Mutating a minibinder against NADH-quinone oxidoreductase subunit C

A histidine on a β-strand marks the binding site on NADH-quinone oxidoreductase subunit C from a Clostridiales bacterium, offering a ring that can both pack and hydrogen-bond. All structures and binding effects here come from a model's calculations, not from measurement.

Target, possibly a single domain: MNEKWKVQNFIDVEPAQLVEKVQDLKADGYRLGQVHCTKVEEGFELIYSFDKDHILLNLKLIIPEDEEIMSITGVYWSAFIYENEMQDLFGVKIKHMALNYGGNFFKVSQPTPWNPKN

Starting 91-residue binder: MSDKEVLLELADDVEKNPTSENIVLFVNSFKVYMEYLEENDPEKYKKHEEKIKSFGFMEPGNPSTRFQQKYKDPKKLKEALDDIREFIRSL

Predicted starting complex, target first:
């Protein structure tokens, strides 16, 4: 009886908890896989996808259009690309993009999946 | 259940109910499987590389977002998923 990895949980997260949850995932060795954004009746539906050893975990937020969320680029530098697209295409309000740009706490989070060296 | 059978089931789920969650699950899983294929059968990956890239999932940016925006029409969604399912079955 095989485990069905398609039954990966979506964890509902409030905007105020986003950065803390993302920090916990990085400490556990997850890499950031993608960020999903779409317009819904309530505002925006955001899904932050992470993986570790074929385990997929998703943080889900539904926010009003005028709600401001904290950037996760301070934890995962690769999120810069996803967050710029969310702002440019949807107008999501993102605060503190690219804070703590040069710290050494980014050692584990290098965006190796998209790097040509990989 | 094999990884191909899982991908096919996820594609079916997207067609039946194209929610953000179902699309994210499918796209994430497709990408992980293609990475696995590249690592473990690089000749097969290279043979199919142009087709794999044609789906748009391996590009930088937000692939699930772009897929959802592009295929809002159920008929176009089915056509895209049929192409992807045919590809998956061929592996």

Binder helix 2 lies across the target's strands and meets this histidine, H36, as does helix 4. Helix 1 contacts target W5 and K6. Each mutant is compared with the parent sequence, the best binder up to that point.

K31L with T65F lowers predicted affinity. In helix 4, F65 keeps the backbone hydrogen bond to target H36 and the packing against F90, but lacks threonine's bond to the C37 backbone. Position 31, in helix 2, makes little contact either way. The missing hydroxyl may matter, though neither mutation is tested alone.

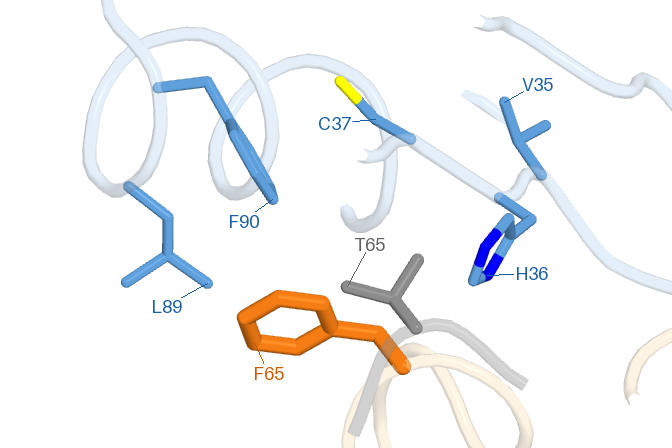
T65F near target H36, C37 and F90, with the old side chain gray, the new one orange and target residues blue. Throughout, dashed lines are the polar contacts of just the one model drawn; the text counts only contacts that most of the models share.

L25H with T65S is predicted to be beneficial, and both enter the parent sequence. In helix 2, L25 packs against target Q8 and F10, whereas H25 gives up F10 and hydrogen-bonds to Q8 and the K6 backbone. S65 retains a hydroxyl and threonine's contacts. The new polar bonds are a plausible cause, but the two effects cannot be separated.

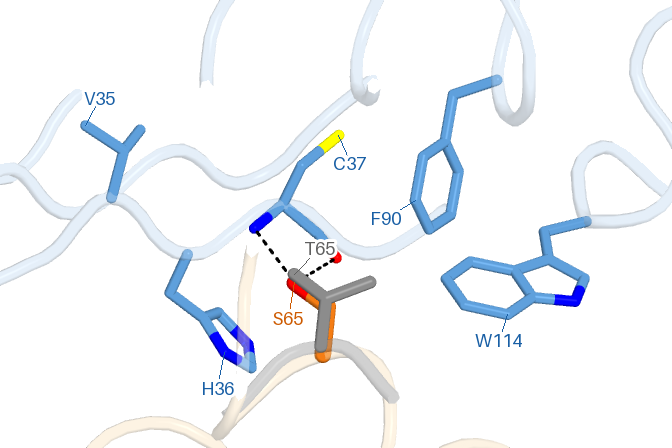
T65S near target H36, C37 and F90.

Predicted binding is weaker for N28A. This helix 2 asparagine hydrogen-bonds to target Q8, Q34, S49 and N58, while alanine keeps only the packing against L56. The methyl group probably leaves this space underfilled, with nothing to replace the bonds.

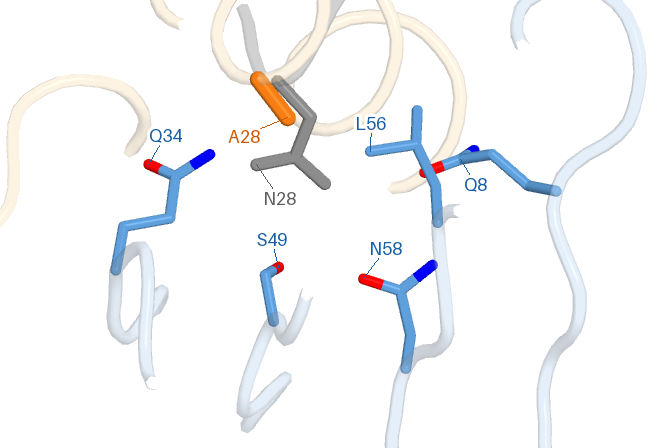
N28A among target Q8, Q34, S49, L56 and N58.

V27M with Q69Y is predicted to be neutral. Either residue at helix 2 position 27 only grazes target Q34. In helix 4, tyrosine loses glutamine's packing against target W114 and finds no lasting partner, suggesting that this contact contributes little.

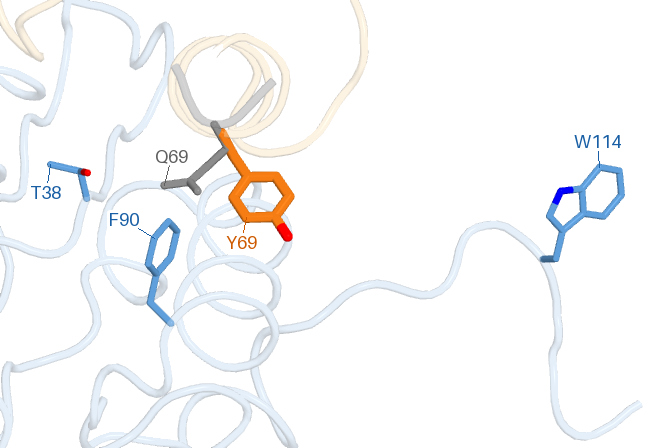
Q69Y near target T38, F90 and W114.

P63S is superior by the score and is carried forward. In the loop before helix 4, serine largely gives up proline's packing against target Q34, but binder N62 gains a hydrogen bond to the target V35 backbone, and binder S64 one to H36. Removing the rigid proline may let the loop settle against the strand.

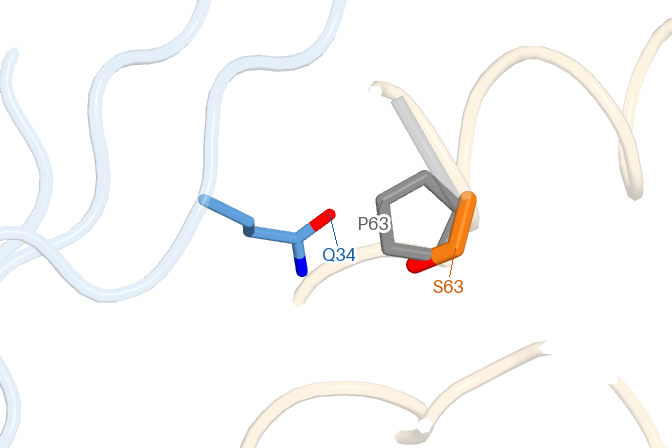
P63S beside target Q34.

With E35Q, predicted affinity is lower. The helix 2 glutamate forms a salt bridge with target R31, which the similarly sized but uncharged glutamine scarcely reaches. The charge therefore appears to matter.

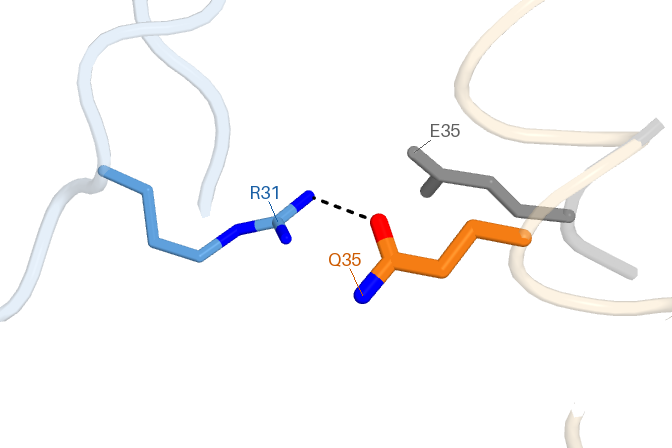
E35Q opposite target R31.

S65P is predicted to be deleterious. Proline packs against target H36 and F90 but loses serine's hydrogen bonds to H36 and the C37 backbone. It has neither a backbone NH nor a hydroxyl, which likely explains the cost.

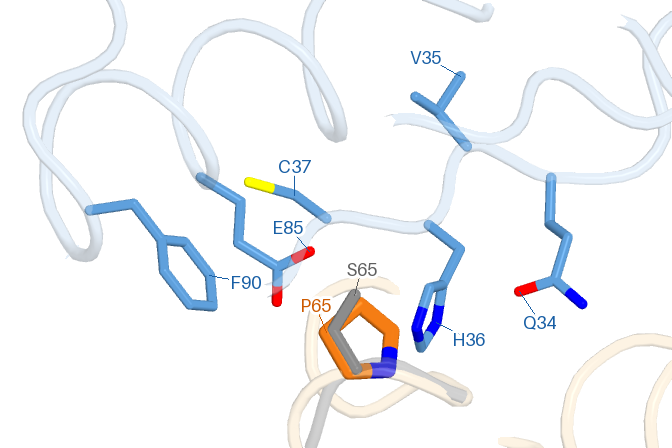
S65P near target H36, C37 and F90.

Predicted binding is much weaker for S20F with K31L. In helix 2, phenylalanine replaces serine's hydrogen bonds to target H36 and E45 with packing that extends to C37, T38 and I47. L31 exchanges a bond to the target G33 backbone for packing against Q34, and binder N28 loses its Q34 bond. The ring may crowd a polar spot, although K31L could share the blame.

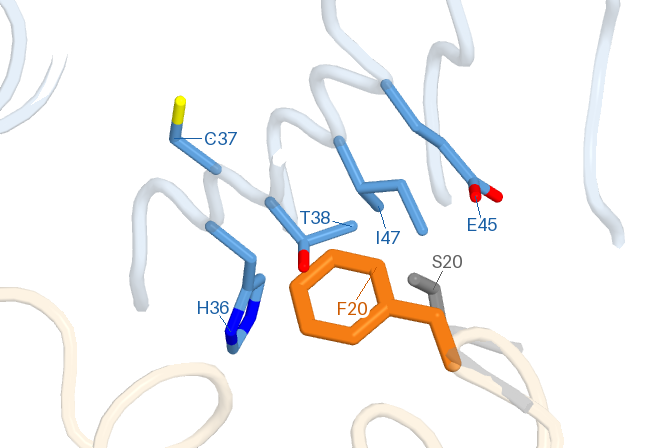
S20F against target H36, C37, T38, E45 and I47.

N28I with R66A leaves predicted affinity about the same. Isoleucine drops asparagine's hydrogen bonds but packs against target G33, Q34, S49 and L56, perhaps filling space that alanine cannot. In helix 4, A66 loses the salt bridge to target E85, which bonds to binder S63 instead. Gains and losses may cancel, and neither mutation is kept.

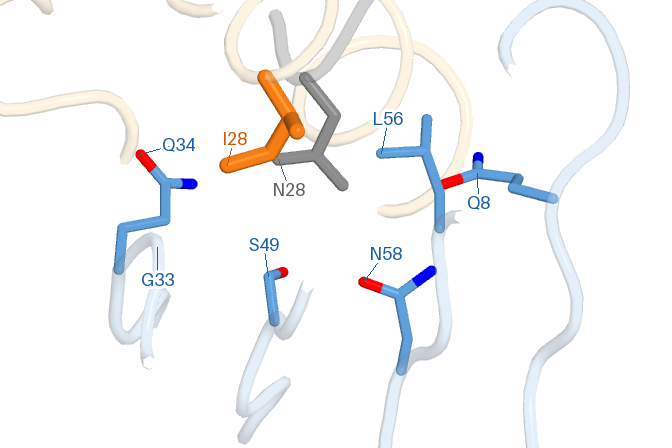
N28I among target G33, Q34, S49 and L56.

L7T with S20T is far inferior by the score. Helix 1 loses leucine's packing against target W5. T20 still hydrogen-bonds to target E45 but only packs against H36. Either mutation could be responsible, and the S20 bond to H36 is unlikely to be the whole explanation, since the preceding mutant also loses it with no net cost.

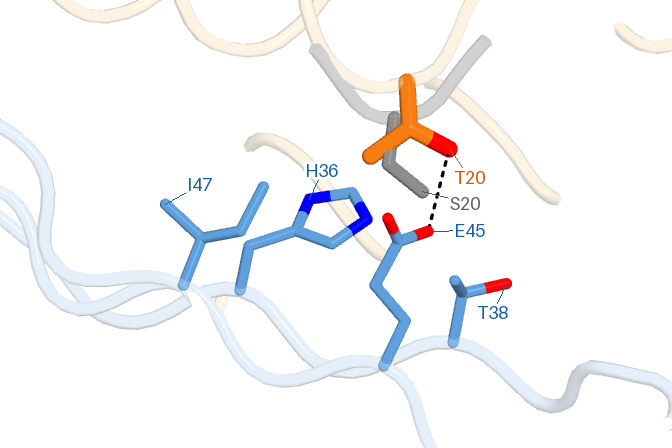
S20T near target H36 and E45.

E21A weakens predicted binding. Alanine in helix 2 still touches target F10 but loses the packing and salt bridge with K60, again suggesting that a matched charge is useful.

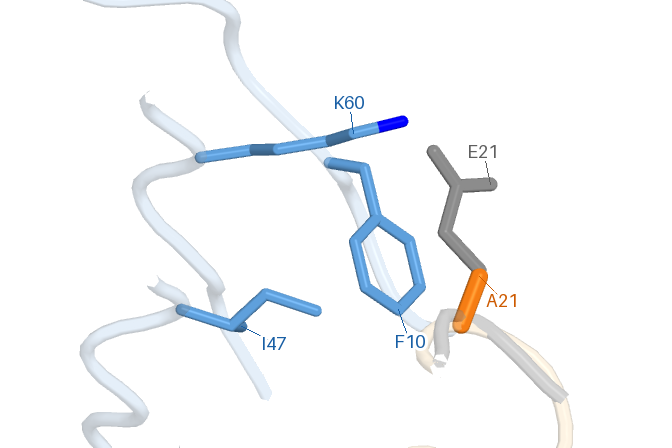
E21A near target F10 and K60.

Predicted affinity is much lower for V24L. This helix 2 valine packs against target F10, H36 and I47. Leucine trades F10 for Q34, and binder N28 loses its bond to target Q8. The longer side chain probably fits poorly and shifts the helix.

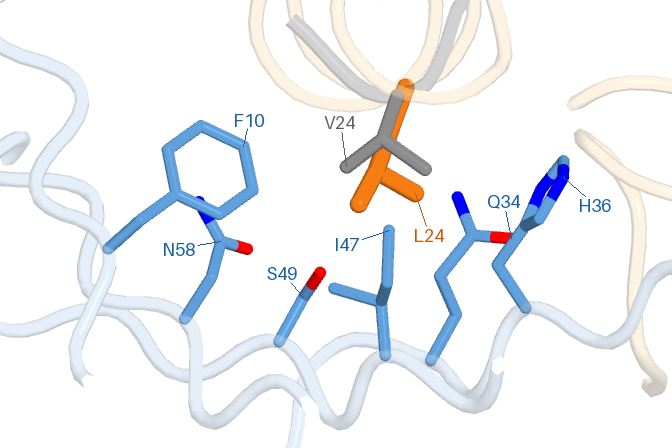
V24L among target F10, Q34, H36 and I47.

S2V with Y33W is inferior by the score. Position 2, in the N-terminal loop, makes only glancing contact either way, while tryptophan in helix 2 loses tyrosine's packing against target M1. Binder D3 also loses its contacts with target W5. The N-terminal region may be disturbed, though by which mutation is unclear.

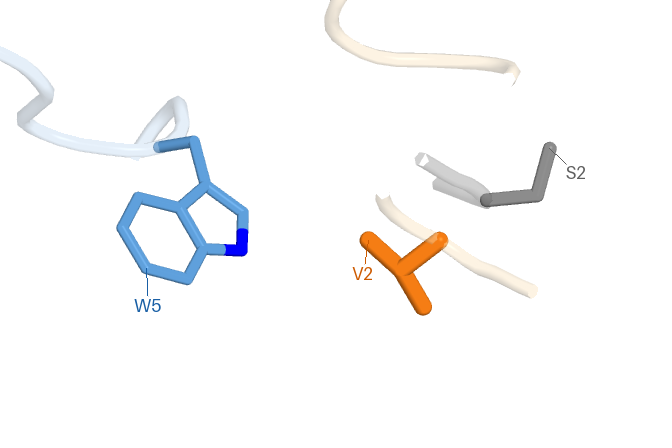
S2V beside target W5.

Y33K is predicted to be neutral and is not retained. Lysine also loses the contact with target M1, so this packing seems dispensable and is unlikely by itself to explain the preceding result.

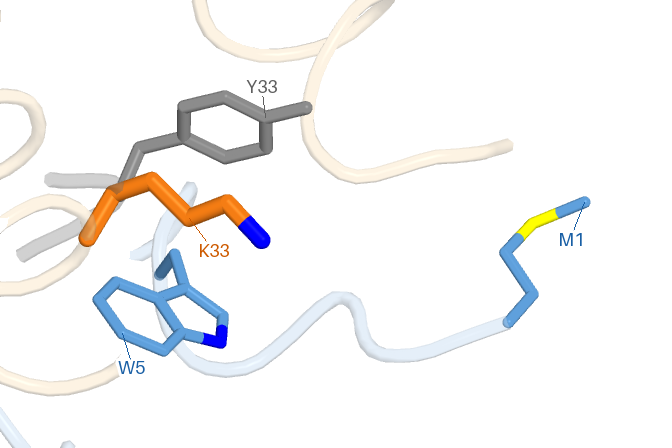
Y33K near target M1 and W5.

Predicted binding is essentially unchanged by H25Q with K31Y, so the parent sequence stands. Glutamine preserves histidine's packing and backbone hydrogen bond with target Q8, suggesting that either polar residue can serve. Y31 loses lysine's bond to the target G33 backbone and only brushes R31.

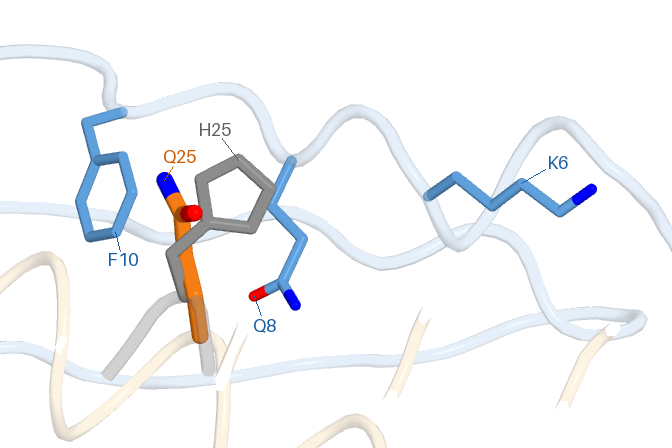
H25Q near target K6, Q8 and F10.

Q69I ties with the parent sequence by the score and is set aside. Isoleucine keeps the packing against target F90 but cannot hydrogen-bond to T38. As with tyrosine, the position appears tolerant.

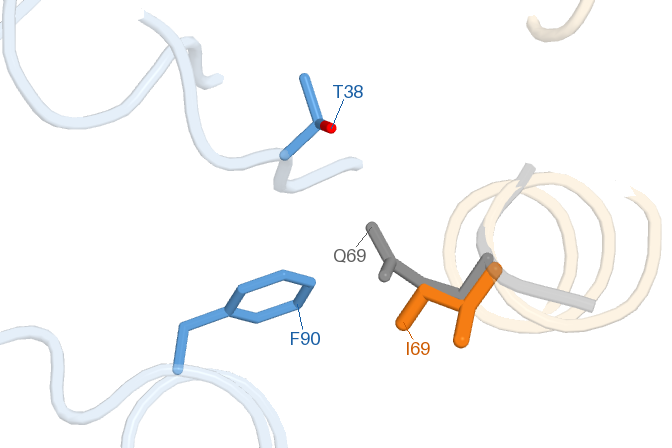
Q69I near target T38 and F90.

Predicted affinity is higher with N62R, which is adopted. The loop asparagine hydrogen-bonds to the target V35 backbone and E85 and packs against Y82, whereas arginine only skims Y82. Binder S63 takes over contact with all three. The benefit may come from this rearrangement, since arginine's own contacts do not explain it.

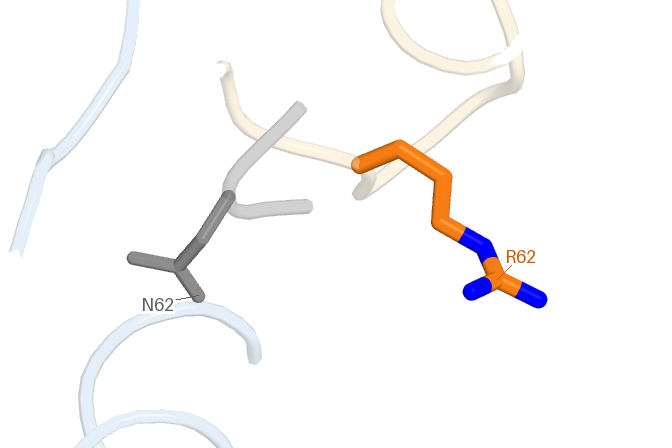
N62R, with the old binder superimposed on the new pose and no target residue near enough to draw.

The best design carries L25H, T65S, P63S and N62R. Its modelled interface is confident, and it is far superior to the start by the score.

Final binder: MSDKEVLLELADDVEKNPTSENIVHFVNSFKVYMEYLEENDPEKYKKHEEKIKSFGFMEPGRSSSRFQQKYKDPKKLKEALDDIREFIRSL

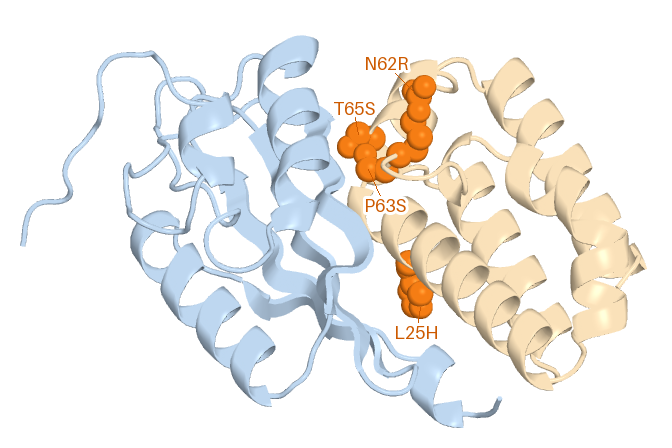
The final complex, with the target pale blue, the binder pale orange and side chains that differ from the start as orange spheres.

The predictions favor a binder that fits closely around target H36. On helix 2, they favor valine at 24 against target F10, H36 and I47, and glutamates at 21 and 35 opposite K60 and R31. Position 28 appears to need a side chain that fills the space by target Q34, S49 and L56, either asparagine or possibly isoleucine. The best design also has a small serine at 20, bonded to target H36 and E45, and a polar residue at 25 beside Q8.

In the loop and helix 4, the predictions favor arginine at 62 and serines at 63 and 65, with binder residues 63 to 65 hydrogen-bonding along the target strand from Q34 to C37. Positions 33 and 69 tolerate some substitution. The predictions disfavor proline at 63 or 65, leucine at 24, alanine at 28 and loss of either glutamate's charge. Larger residues at 20 and phenylalanine at 65 are also best avoided, although that evidence comes only from double mutants.